Designing a minibinder against NinB

The target was NinB, a recombination protein from bacteriophage lambda. Its site was mostly helical, with a patch of aromatic and aliphatic side chains bordered by charged ones.

Target sequence: MCGAMQNVTSVKPGGHGHHQLLRRLKNGTGEQEMKQTFLLRNEAIRNNAIDAILSLPIDDKSPHEVHVKEPKRSKAQNDRMWPMLNDVSRQVLWHGQRLAPEDWKDLFTALWLKTKKLKQRSVPGIDGGVVMLGVRTSKMRKASMTELIEIMFWFGSERNVRWSDDSRREYEWSQRKGRAA

Starting binder, 71 residues: SNSDVMELIMKAFVTIMLFEQADSKEEREKYLKKLKEYRKLVKENENNPKYKRIIKDLLKELDKLIKKGEQ

Structure prediction before any mutation:
């Protein structure tokens, strides 16, 4: 819950809702307050992960755990949007309000629907309705995901968003040989 | 090409979103200018057979917002 901890590894791929990257020592109650996640996309991040491990104390009574695993995929085609959604959520206000990455997903997918000549219905906040309705991206084709990534990239860049390494990787994926030109 | 026209359409809609969310007079004026620029480019493509319908709707929205922004 305490969000102000300046933990450089607070990168949270959306979805799992783990809060509390806390720097609290536990009293032996089993409460974990230091959780860092590194997505090893480049050597700088790898080096930061190594440094973080080296700084951990060794304690036989209360040892730290180190987990190495592949990132868990989201259900919506592994939601290639999430790095950019997170970057925008942290850096751009919508009508003065901080929106969650899920809300930004709804806004960008609604915009994308407009670009596809898809009629929006006057239905009460339901899928496929008029305006303000998101779309599920779980089965989206690469060409459509490419368009979403381009929309997000252009929007965020116009708002001076600083794109994370993960976001740049997804943008590069969208531009690689998958574009009809 | 058709991919160029789709990109133009996407950028025009993003510009609409940026205009509607502008938080200052300076930003609103910036995006009003961009709306006008995109309106011209979109208009030049109004007879594209693949995108004719969406371009018609987009021009209507651009005209509405430009009129609103000039007030």
């Amino acid at each position: 819950m305490c969000g102000a901890m300046q933990n450089v590894t607070s990168v949270k791929p959306g979805g799992h809702g783990h809060h509390q990257l806390l720097r609290r020592l536990k009293n032996g109650t089993g409460e974990q307050e230091m959780k860092q996640t590194f997505l090893l996309r480049n050597e700088a991040i790898r080096n930061n992960a190594i440094d973080a491990i080296l700084s951990l104390p060794i304690d036989d009574k209360s040892p730290h755990e180190v987990h190495v695993k592949e990132p868990k995929r989201s259900k919506a085609q592994n939601d290639r949007m999430w790095p950019m959604l997170n970057d925008v959520s942290r850096q751009v206000l919508w009508h003065g309000q901080r929106l969650a990455p899920e809300d930004w997903k709804d806004l960008f997918t609604a915009l994308w629907l407009k670009t596809k000549k898809l009629k929006q219905r006057s239905v009460p906040g339901i899928d496929g309705g008029v305006v303000m309705l998101g779309v599920r991206t779980s089965k989206m084709r690469k060409a459509s995901m490419t368009e979403l990534i381009e929309i997000m990239f252009w929007f965020g860049s116009e708002r001076n968003v600083r794109w994370s390494d993960d976001s740049r990787r997804e943008y590069e994926w969208s531009q690689r040989k998958g574009r009809a030109a | 090409s058709n991919s160029d026209v789709m990109e133009l359409i996407m950028k025009a809609f993003v510009t609409i979103m940026l205009f509607e969310q502008a938080d200052s007079k300076e930003e609103r004026e910036k995006y009003l200018k961009k709306l006008k620029e995109y309106r011209k480019l979109v208009k030049e493509n109004e007879n594209n057979p693949k995108y004719k319908r969406i371009i018609k709707d987009l021009l209507k929205e651009l005209d509405k917002l430009i009129k609103k922004g000039e007030q």

The binder's first helix laid M10, F13, V14, M17 and L18 across a target surface that included W94, F108, L111, T115, I151, W154 and F155. Its second helix made polar contacts with target E158 and R159, and its third reached target T115 and K117. Every residue numbered above 71 belongs to NinB.

Each round applied one or more swaps to the baseline, the best binder up to that point. All structures and changes in binding described here were predicted, and none was measured.

1. The triple swap E7→M/F13→V/V14→T was predicted to be severely damaging. In the starting binder, F13 lay against target L111, K114 and T115, V14 sat among I151, W154 and F155, and E7 only grazed R179. The variant could not be placed reliably, so its contacts were unknown. Shrinking an aromatic side chain and bringing a hydroxyl into a nonpolar patch were both plausible costs, but the round did not separate them.

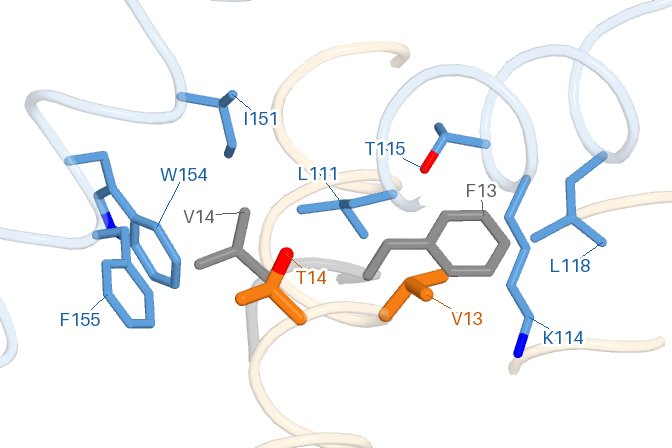
Binder swaps F13→V/V14→T near target L111, T115, I151 and F155, with old side chains gray, new ones orange and target residues blue. Throughout, dashed lines are the polar contacts of just the one model drawn; a bond that most other predictions lack is treated as absent in the text.

2. S3→F, near the start of helix 1, was predicted to be damaging. The serine had made only glancing contact with target A181, and no dependable binding arrangement emerged with phenylalanine. So minor an original contact did not explain the loss.

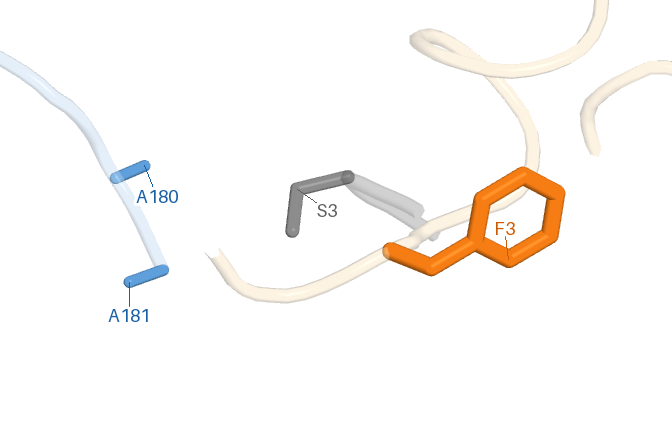
Binder swap S3→F, overlaid on the baseline pose beside target A180 and A181.

3. In helix 3, I54→V was predicted to be strongly advantageous. Both side chains rested on target T115 and K117, so the contacts alone did not account for the gain. Valine keeps isoleucine's branched, nonpolar character with one carbon fewer, and perhaps let the helices settle more comfortably. V54 entered the baseline.

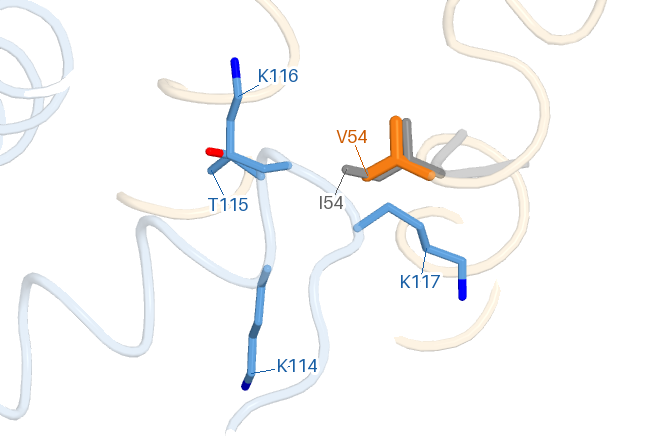
Binder swap I54→V beside target T115 and K117.

4. E7→K/F13→V/L18→N was predicted to be very damaging. In the baseline, E7 touched target W154, F13 covered L111, K114 and T115, and L18 met F155, E158 and R159. The variant had no trustworthy placement. Lost nonpolar packing at positions 13 and 18 was a likely cause, though the charge reversal could have contributed. F13→V had now appeared in two damaging combinations, without being tested alone.

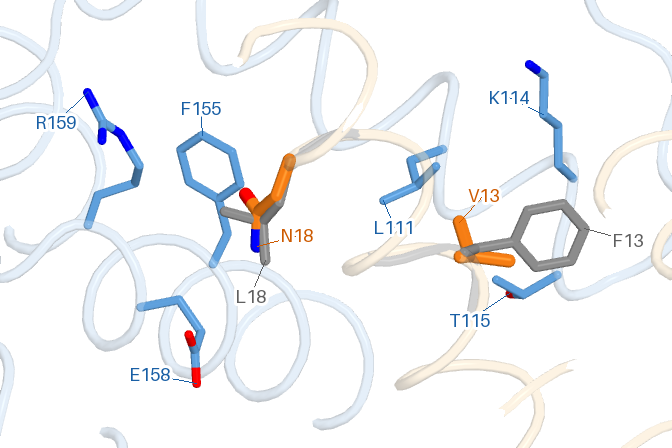
Binder swaps F13→V/L18→N, overlaid on the baseline pose near target L111, K114, F155 and R159.

5. The prediction for Q21→S, in helix 1, was advantageous. Glutamine had leaned on target W94, H95 and R159. Serine kept the W94 contact and formed hydrogen bonds to R159 through both its backbone and its side chain. A short polar residue probably suited this edge because it could make those bonds with little flexibility to lose. S21 was carried forward.

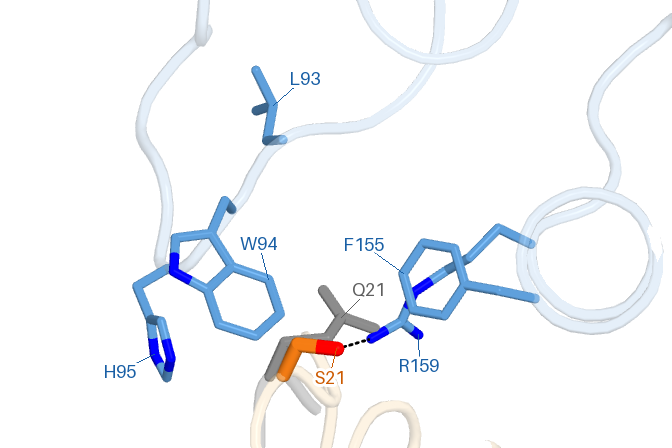
Binder swap Q21→S among target W94, H95 and R159.

6. M6→R, in helix 1, was predicted to be tolerated, with binding essentially unchanged. Methionine had rested against target T115, whereas arginine formed salt bridges with E147 and E150 but also approached the positive R179. Repulsion and lost packing may have offset the new pairings. The baseline kept M6.

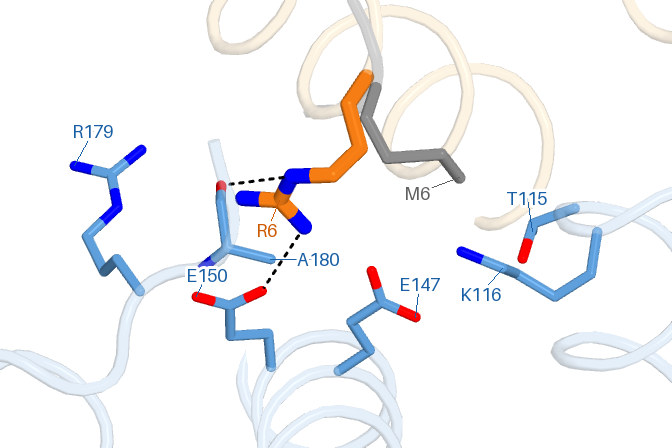
Binder swap M6→R near target T115, E147, E150 and R179.

7. In helix 2, Y31→F was predicted to be neutral. Tyrosine had hydrogen-bonded to the backbone and side chain of target E158, while phenylalanine retained only the packing against that residue. The hydroxyl apparently added little overall, as can happen when water offers competing hydrogen bonds. Y31 stayed.

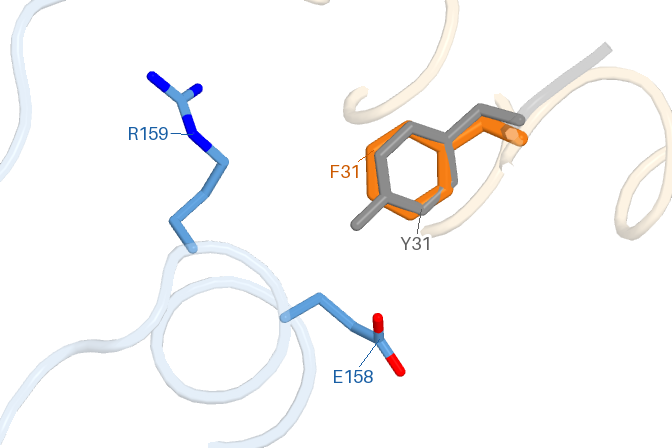
Binder swap Y31→F beside target E158 and R159.

8. Together, M6→R/L18→V/D23→I were predicted to be advantageous. R6 preserved methionine's contact with target T115, added hydrogen bonds to its backbone and side chain, and paired with E147, although the positive K116 lay close. V18 still met target F155 and E158 but gave up leucine's contacts with R159. In a binder loop, position 23 went from brushing target R159 to brushing G96. Elsewhere, binder S21 gained contact with target F155, and binder K30 lost its salt bridge to E158. Since M6→R alone had been neutral, the gain presumably required at least one of the other swaps. All three joined the baseline.

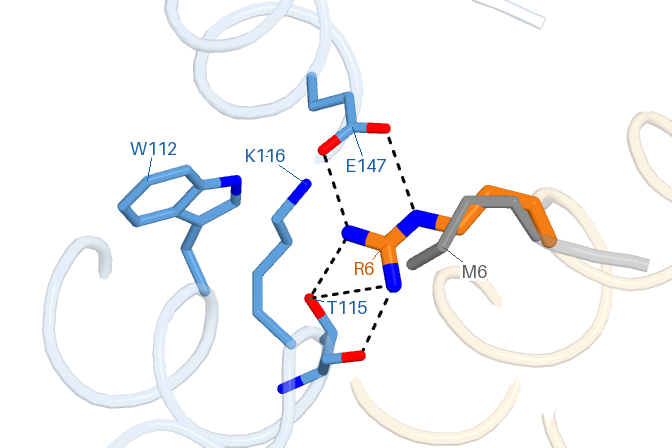
Binder swap M6→R among target W112, T115, K116 and E147.

9. K11→N/V14→A/E20→R was predicted to be highly damaging. K11 had lain along target W154, V14 had nestled against I151, W154 and F155, and E20 had skimmed W94 and H95. No reliable complex was obtained for the variant. Alanine may have left a hollow in the hydrophobic patch, and asparagine lacks lysine's long stalk for covering a ring, but neither effect was isolated.

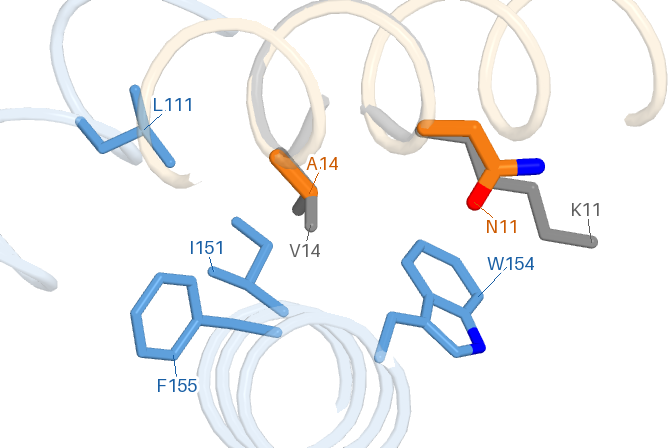
Binder swaps K11→N/V14→A, overlaid on the baseline pose near target I151, W154 and F155.

10. For V18→N/E20→P/E27→Q, the predicted effect was severely damaging, and the binder's position became uncertain. Each swap carried a possible cost. Asparagine put a polar amide where V18 had met target F155 and E158, and glutamine removed the charge that paired E27 with target R159. E20 had scarcely touched NinB, but proline there could have distorted helix 1.

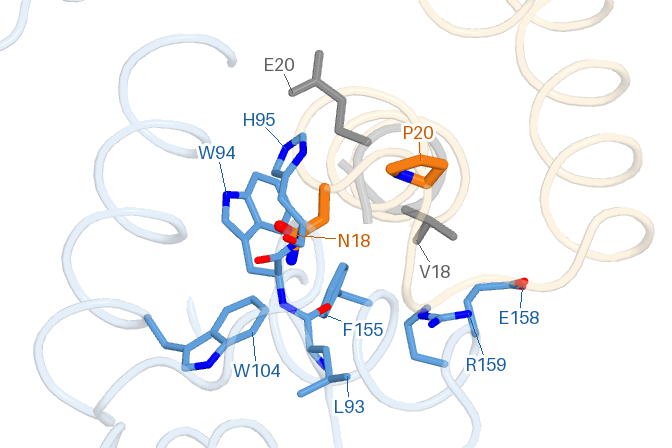
Binder swaps V18→N/E20→P, overlaid on the baseline pose near target W94, H95, F155 and E158.

11. M10→K was predicted to be tolerated, without a gain. Methionine had contacted target T115, E147, I151 and W154. Lysine lost T115 and I151, kept the other two, and formed salt bridges with E147 and E150, while binder I9 picked up contact with T115. Charge pairing seemed to compensate for the lost packing, and M10 remained.

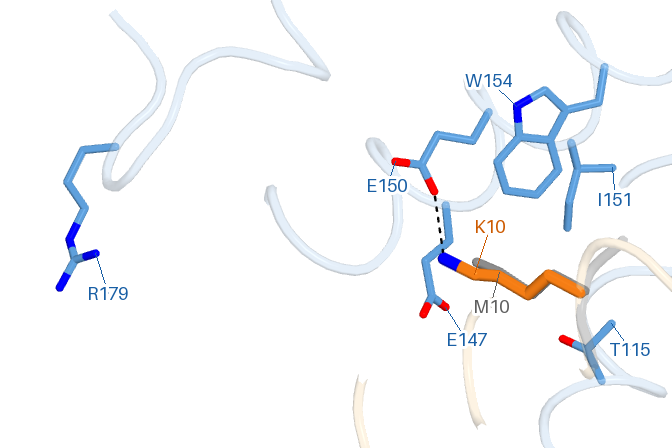
Binder swap M10→K among target E147, E150, I151 and W154.

12. The swap K11→R was predicted to be neutral. Either side chain lay against target W154, consistent with both being long, positive and suited to an aromatic face. Binder E20 gained a backbone hydrogen bond to target H95, and binder Y31 gained packing against E158, but these brought no evident benefit. The baseline was unchanged.

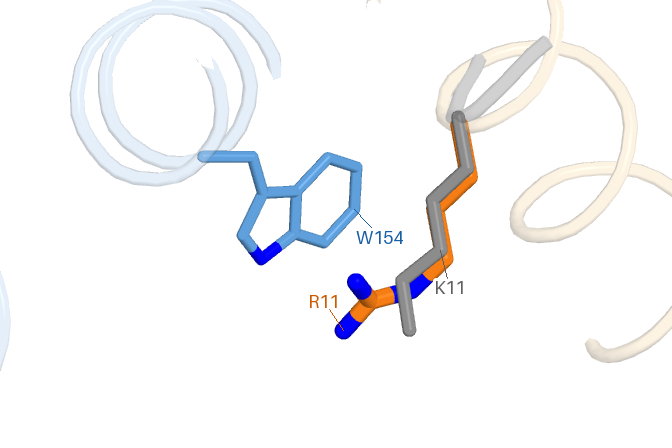
Binder swap K11→R beside target W154.

13. E7→Q/M10→K/E20→M was predicted to be tolerated, about level with the baseline. Position 7 still touched target W154, and position 20 remained at the fringe of W94 and H95. K10 again traded some packing for salt bridges to target E147 and E150, with binder I9 reaching T115. The negative charges at positions 7 and 20 therefore appeared dispensable in this combination. None of the swaps was kept.

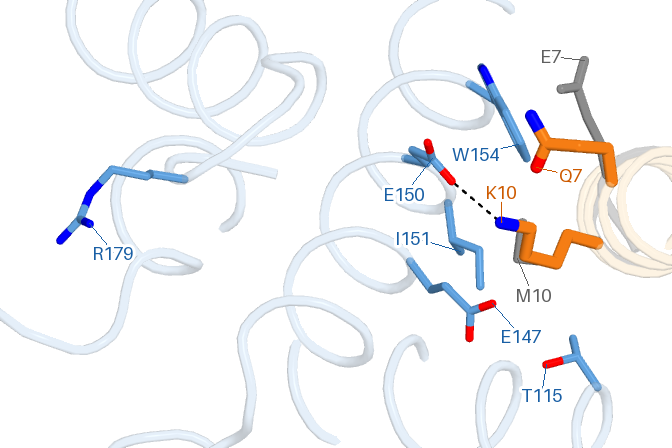
Binder swaps E7→Q/M10→K near target E147, E150 and W154.

14. The combination E7→I/V14→A/E27→K was predicted to be strongly damaging. It gave no dependable pose to compare with the baseline, where E7 touched target W154, V14 met I151, W154 and F155, and E27 paired with R159. Alanine probably underfilled its space, and K27 may have been repelled by R159. Every combination altering V14 or E27 had fared very badly, although each included other swaps.

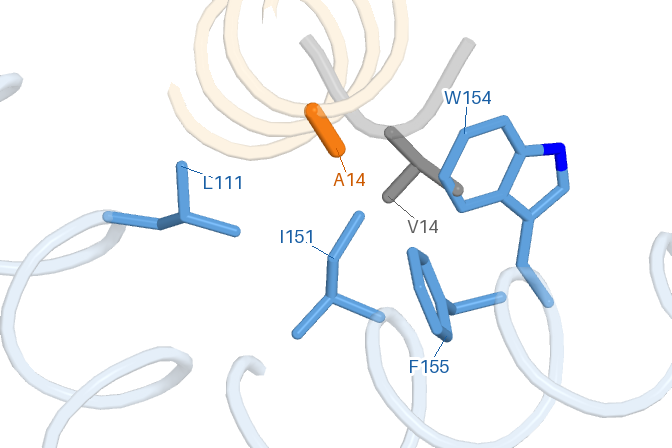
Binder swap V14→A, overlaid on the baseline pose among target L111, I151, W154 and F155.

15. In helix 3, E61→D was predicted to be tolerated, with no appreciable change. Glutamate had formed a salt bridge with target K114, while the shorter aspartate made no consistent contact with NinB. That bridge evidently contributed little on balance, and the baseline kept E61.

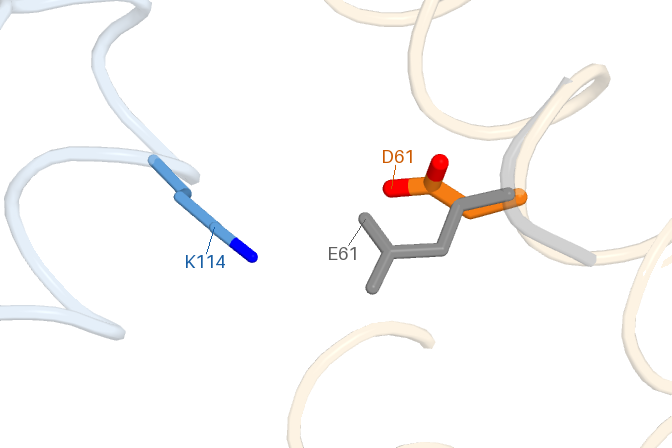
Binder swap E61→D beside target K114.

The best design was the baseline established in round 8, carrying M6→R/L18→V/Q21→S/D23→I/I54→V. It was predicted to bind far better than the starting binder, and its interface was modelled with confidence.

Final binder: SNSDVRELIMKAFVTIMVFESAISKEEREKYLKKLKEYRKLVKENENNPKYKRVIKDLLKELDKLIKKGEQ

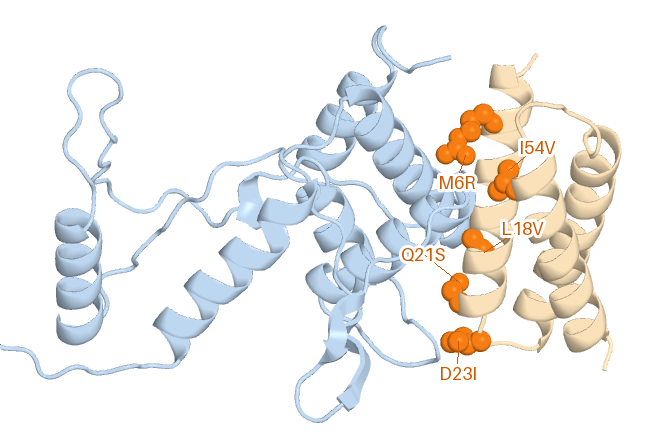
The final complex, with NinB pale blue, the binder pale orange and side chains changed from the start shown as orange spheres.

Against NinB, the predictions favored a helix with a nonpolar face: binder F13 on target L111, K114 and T115, V14 on I151, W154 and F155, M17 among W94, W104, F108, L111 and F155, and valine or leucine at position 18 against F155. Position 10 accepted methionine or lysine, and position 11 either long, positive side chain. The two gains traceable to single swaps both came from smaller residues, valine at 54 and a hydrogen-bonding serine at 21.

Around that face, the favored design paired binder R6 with target E147, E27 with R159, K34 with E158, and D57 with K117. Adding salt bridges did not by itself improve predicted binding, however, and the Y31 hydroxyl and E61 bridge each seemed expendable. The predictions argued against phenylalanine at binder position 3 and, on the evidence of combined swaps only, against shrinking F13 or V14, placing polar residues at 14 or 18, putting proline in helix 1, and removing or reversing the negative charge at 27.